# Nanobody substitutions at a mixed polar and hydrophobic site on a Pedobacter DUF4843 protein

A surface that mixes carboxylates with hydrophobic side chains poses a double problem: a binder must cover the nonpolar groups while compensating any polar group it takes away from water. The site considered here, on a DUF4843 domain-containing protein from Pedobacter, spreads such a mixture over strands and loops. All structures and binding effects below are computed, and none is measured.

Target sequence: MKKLIFLLLCTATLGLVSCKKDTIVQNILPRTILYDIQPSSWKTSDAGRTYYTTINVPENNDSFNQSGGVIVSLSFDSQRKVFDALPNVVDGFSYNFTSEPGYITIFMEDVNRQVITPPTGTIRSKIVLVDSEIID

Starting nanobody (VHH): QVQLVESGGGLVQAGGSLRLSCAASGSISDFKRVGWYRQAPGKQRELVAAIGSYGFENYADSVKGRFTLSRDNAKNTVYLQMNSLKPEDTAVYYCNVYTDESYWGQGTQVTVSS

Folding the sequences together gives this model.
């Protein structure tokens, strides 16, 4: 009886150490958001020199916005197999993005810096949120 | 090093049609974007129509349904078919292509009389 009780206690202690490691691994996994940008969502406030579209991303909250990393890529490919990482120039249009608490805004402008129109097709955006800690 | 030569501009009555042509010195199938810009006196140059490598098209709202961009790869030529022309379409029209840099034609005048 005493030897069996000591064995059970050792097994329980090892189980607790294993649980702690599993928790740490879970906190490292980045999150990916896929969002289809509709042609009608593009807006301009400079008479068509720049177009922008804003994506609601609640996971990009105040805390994450300060310490996390954001990776944005766009797929113009109809099968969604090719993603172009931002910032990039795709077919003579410059695409960039900004990250604000709760939002990702994608900007589009002409490489010729002329007045333009937004794309007529649906574009898939891929937003990867990478958790990180600020260090001193 | 791409050379572009526009043709097909001219004077036309409102409601009429014109077809602009842009002959390129290189194969247009290698271009990432081909299209047309226009500039009216006192206005900024604006994109009229373009098509990119993924087949995405851009048309100015003012020309949608009236203008059609097309290309003939065998002739290395880009076309802009302009139907139901309005006096507001009066401008110099420029062919533009994009590879890793942008190339421009000299421009062709389109004048639409009321």

Residues are numbered sequentially along each chain, without an antibody scheme. Initially, the binder's framework lies along target Q114 to I116, its R33 in CDR1 pairs with target D110, and CDR2 and CDR3 contact the region around target D91. Each candidate is made from and compared with the template, the best design so far.

1. F56T, in CDR2, gives a predicted gain. The phenyl ring lies against target F76, P119, G121 and I123, whereas threonine hydrogen-bonds to target D91. Binder S53 loses a hydrogen bond to D91, while R33 gains one to the backbone of target G92. A polar partner for the carboxylate seems more useful here than hydrophobic coverage. The candidate becomes the template.

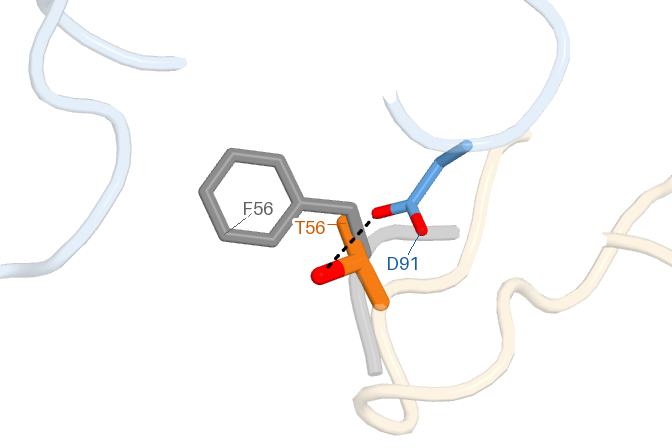
F56T beside target D91, with the old binder overlaid on the new pose, the old side chain gray, the new one orange and the target blue. Each close-up shows one of several predicted models, with close polar atoms joined by dashes; the description keeps to bonds found in a majority of the models.

2. G52A+T56R, both in CDR2, scores far below the template. No reliable pose emerges, so the new contacts are unknown. A methyl group may crowd position 52, near target D91, or arginine may fail to replace threonine's short hydrogen-bonding side chain.

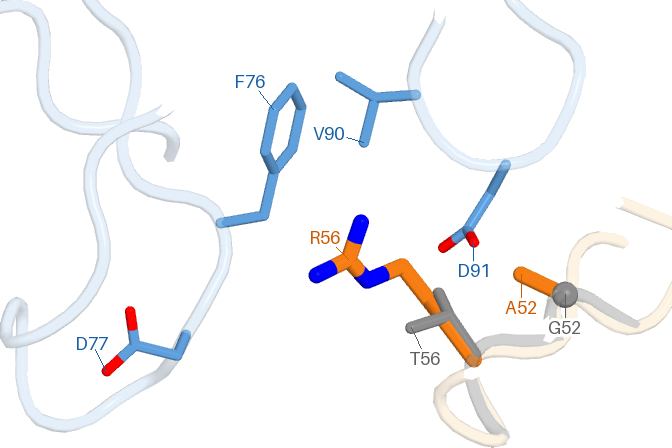
G52A+T56R overlaid on the earlier pose, with target F76, D77, V90 and D91.

3. S53Q+Y54R+Y59H is predicted to strengthen binding. In the template, these CDR2 residues only graze the target. Now R54 forms a salt bridge with target D84 and rests against V90 and D91. Binder Q53 and R54 make backbone hydrogen bonds to D91, and H59 makes one to target T117. A cation suits this acidic patch, although the credit cannot be divided. All three substitutions carry forward.

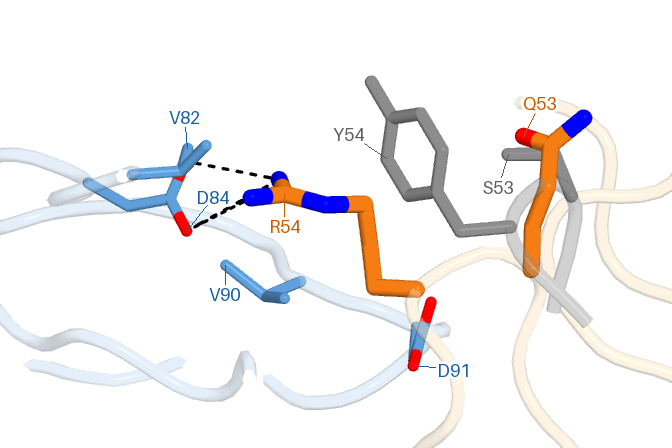
Y54R and S53Q with target V82, D84, V90 and D91.

4. R54H+G55N yields a poorer predicted binder. Histidine, shorter and mostly neutral, loses the salt bridge to target D84 and only brushes D91. Binder N55 finds no lasting contact to compensate.

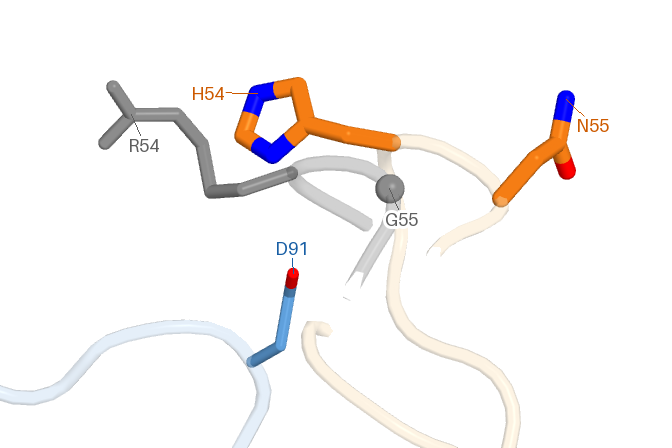
R54H+G55N near target D91, with the old binder overlaid on the new pose.

5. Q53S+T56F brings a large predicted loss. Serine still hydrogen-bonds to target D91, but phenylalanine trades threonine's bonds to that residue for the target patch around F76 and P119. Binder R54 also loses its hold on D91, suggesting that these loop positions support one another.

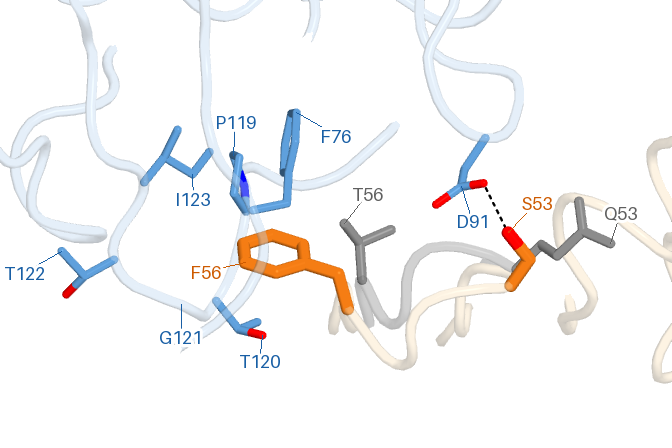
Q53S+T56F with target F76, D91 and P119 to I123.

6. Q53S+R54Y+T56F is predicted to bind worse. Y54 lies against target F76 and D77, and F56 returns to its hydrophobic patch, at the cost of the D84 salt bridge and both positions' bonds to target D91. The loss is milder than in candidate 5, which keeps R54, so arginine's value may depend on the residue at 56.

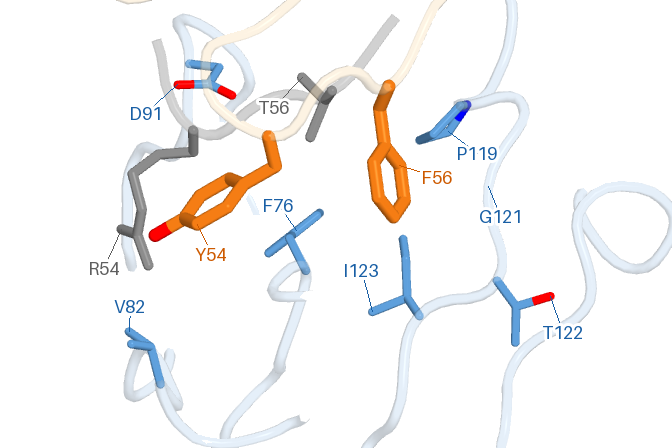
R54Y and T56F with target F76, V82, D91, P119 and G121 to I123.

7. K32R+N58G+S102D, spanning all three CDRs, scores far below the template. The complex cannot be modelled with confidence. In the template, N58 touches target F93 and S102 hydrogen-bonds to target N112. Removing the first side chain or charging the second could be costly, but neither effect is isolated.

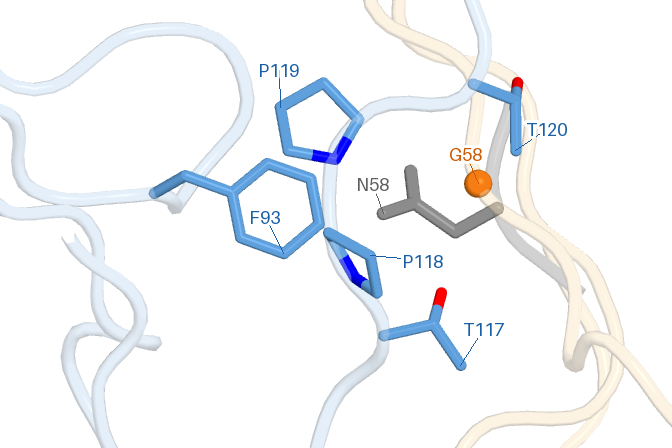
N58G with target F93 and T117 to T120.

8. R33Y+N58S is predicted to weaken binding greatly. No dependable pose is found. Tyrosine cannot reproduce the salt bridge from binder R33 to target D110, and serine may fall short of target F93, so either could contribute.

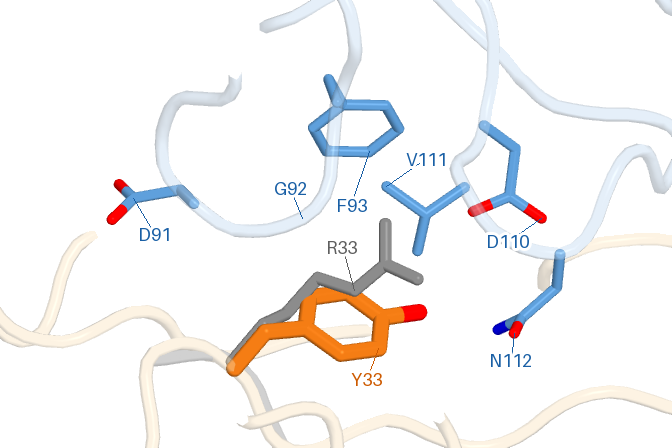
R33Y overlaid on the earlier pose, with target D91 to F93 and D110 to N112.

9. T56H scores about level with the template. Histidine preserves the hydrogen bonds to target D91, adds one to Y95, and touches F76, V90 and F93. The wider contact brings no evident benefit, which suggests that bonding to D91 is what counts here. The template keeps threonine.

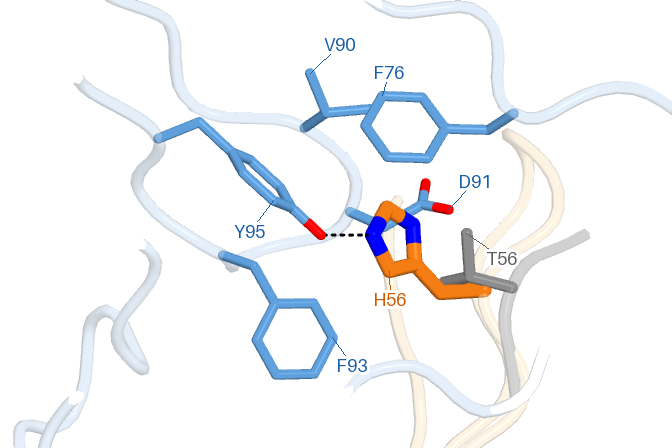
T56H among target F76, V90, D91, F93 and Y95.

10. K32A+R54I+Y98F makes a much poorer predicted binder. Position 32 remains peripheral. Isoleucine keeps the backbone bond to target D91 but cannot pair with D84, while F98, in CDR3, stays against target V89 and V111 but leaves G92. The missing charge at 54 and hydroxyl at 98 are both plausible causes.

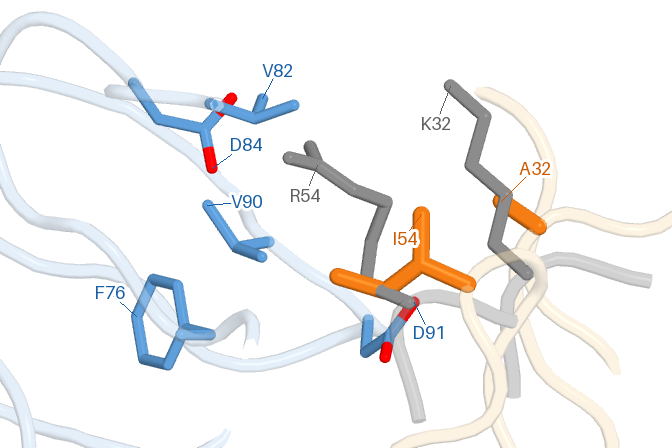
R54I and K32A with target F76, V82, D84, V90 and D91.

11. Q53S+T99N scores above the template. Serine retains glutamine's backbone hydrogen bond to target D91, and position 99 in CDR3 has no persistent target contact before or after. The contacts do not explain the gain. Both substitutions enter the template.

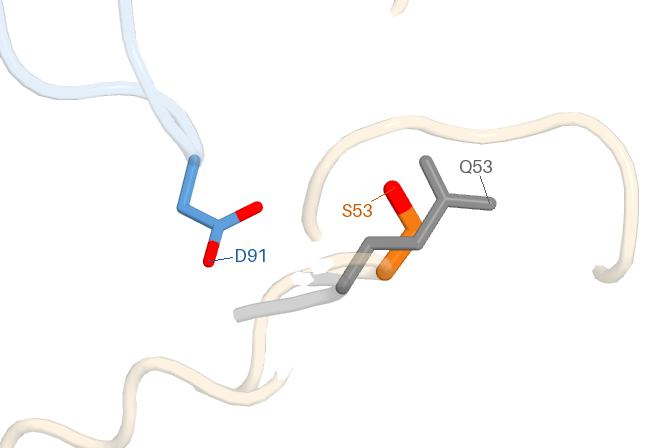
Q53S beside target D91.

12. H59Q produces a predicted loss. The backbone hydrogen bond to target T117 survives, and other binder residues even add contacts with target F76, V90 and F93. The preference for histidine therefore has no clear explanation at the interface.

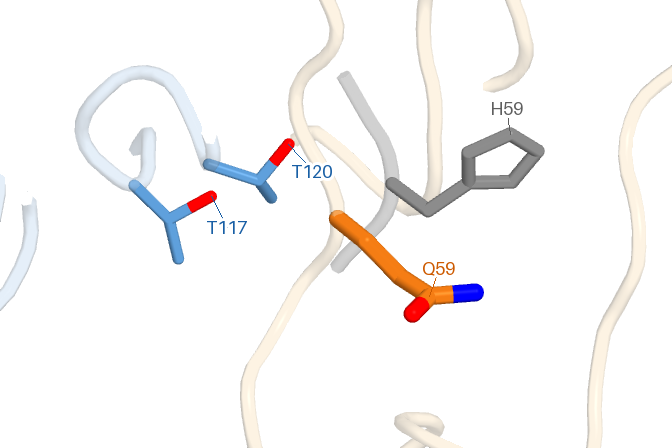
H59Q with target T117 and T120.

13. G52Q+S102I is predicted to bind far worse. Glutamine fills space against target D91 and F93, while binder R33 rearranges and loses its contacts with target G92. Isoleucine touches target N112 but cannot keep serine's hydrogen bond. Crowding, a lost polar partner or both may be responsible.

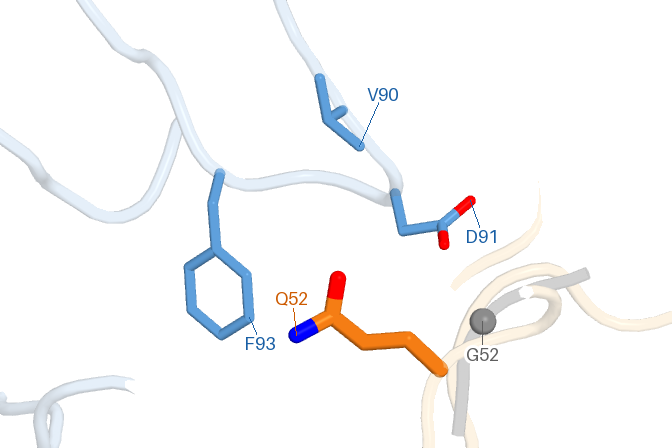
G52Q with target V90, D91 and F93.

14. R54L+N58I+S102R leads to a large predicted loss. Its pose is unresolved. The aliphatic side chains cannot supply R54's salt bridge to target D84 or N58's hydrogen bond to the backbone of target T117, and arginine may be too long for serine's place beside target N112.

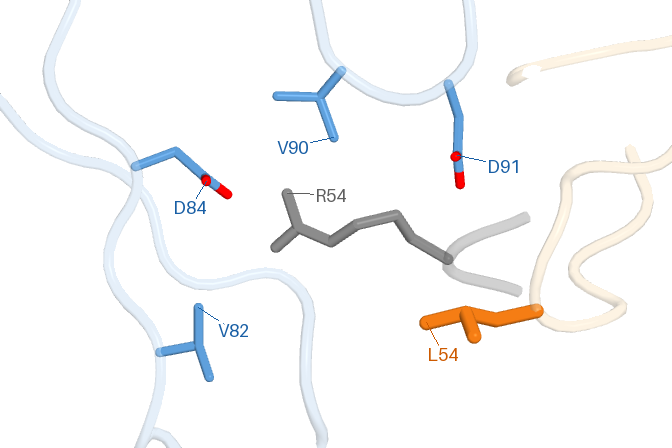
R54L overlaid on the earlier pose, with target V82, D84, V90 and D91.

15. T56V+N58I+D100E scores far below the template. Valine resembles threonine in shape but lacks its hydroxyl, and the bonds to target D91 disappear, including that from binder S53. I58 keeps contact with target F93 but loses the bond to T117. Since position 100 makes no stable contact either way, the lost CDR2 hydrogen bonds are the likelier cause.

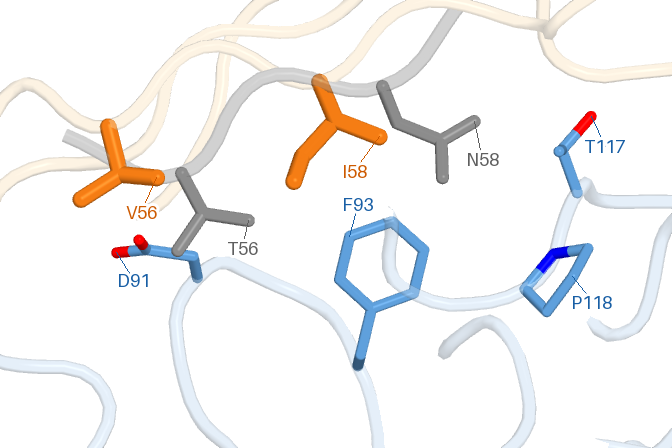
N58I and T56V with target D91, F93, T117 and P118.

16. T56P+N58L+H59Y is predicted to weaken binding sharply. Proline leaves target D91 for F76 and P119, and leucine touches target F93 and M108 without bonding to T117. Y59 keeps its backbone bond, but binder Y37 loses target D110. Again, nonpolar contact appears to be a poor exchange for hydrogen bonds.

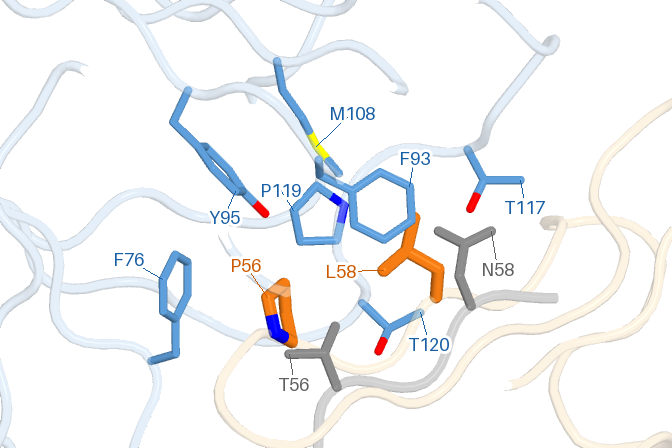
N58L and T56P with target F76, F93, M108, T117 and P119.

17. Y98N causes a large predicted loss. The tyrosine lies against target V89, G92 and V111, whereas the small, polar asparagine hardly reaches the surface. The pose shifts, binder R33 loses packing against target D91 and G92, and binder Y37 loses its bond to target D110. The ring probably helps seat the whole nanobody.

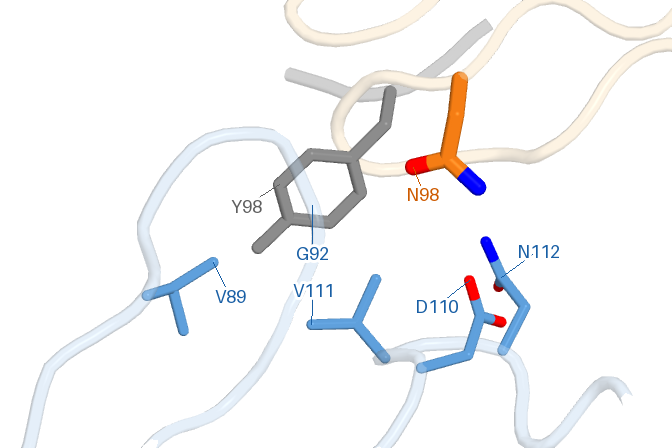
Y98N with target V89, G92 and D110 to N112.

18. R54N is a far poorer predicted binder. Asparagine has neither the reach nor the charge to pair with target D84, and it scarcely meets D91. Binder S53 and T56 also lose their hydrogen bonds to D91, so arginine appears to hold this stretch of CDR2 in place.

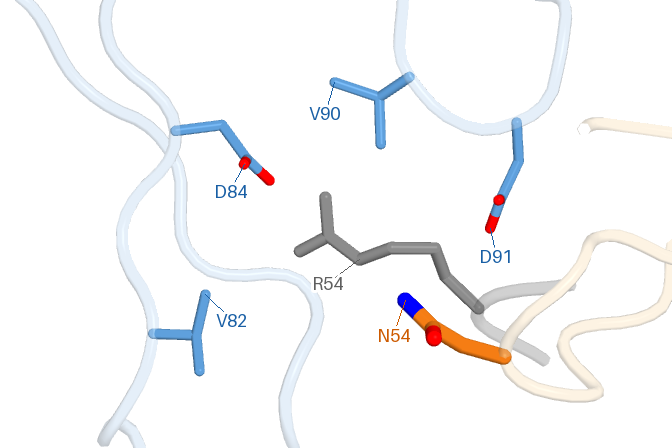
R54N with target V82, D84, V90 and D91.

The best design overall is candidate 11, which carries Y54R+F56T+Y59H+T99N relative to the start, position 53 having returned to serine. It is predicted to bind far better than the starting nanobody, and its interface is modelled with confidence.

Final sequence: QVQLVESGGGLVQAGGSLRLSCAASGSISDFKRVGWYRQAPGKQRELVAAIGSRGTENHADSVKGRFTLSRDNAKNTVYLQMNSLKPEDTAVYYCNVYNDESYWGQGTQVTVSS

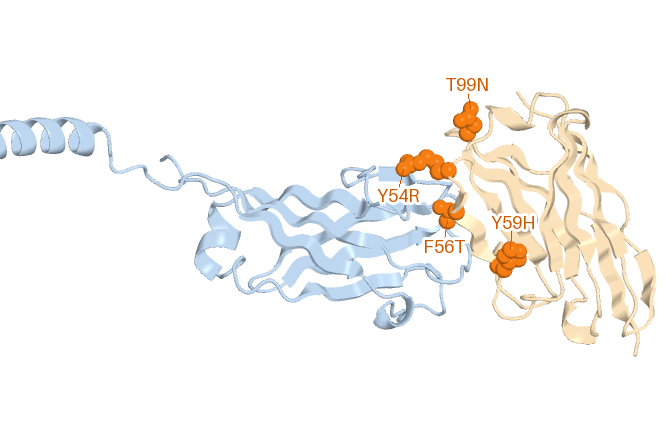
The final complex, with the target pale blue, the binder pale orange and the side chains that differ from the start as orange spheres.

The predictions favor a binder whose CDR2 meets the target's acidic loops with polar groups. They prefer arginine at binder position 54, reaching target D84, together with a hydrogen-bonding partner for target D91 at 56, either threonine or histidine. Position 53 accommodates serine or glutamine, and histidine is preferred to glutamine at 59. In CDR3, tyrosine at 98 is favored as a cover for target V89 and V111.

The modelled interface also rests on binder R33 pairing with target D110, N58 bonding to target T117, and S102 bonding to target N112. These residues, like binder G52, are changed only in combinations, so the case for keeping each is less direct. The framework contacts, from binder Y37, Q44 to L47 and W104, are never tested by substitution. The predictions argue against short or neutral replacements at 54, a small polar residue at 98, and any trade of the hydrogen bonds around target D91 for more hydrophobic contact.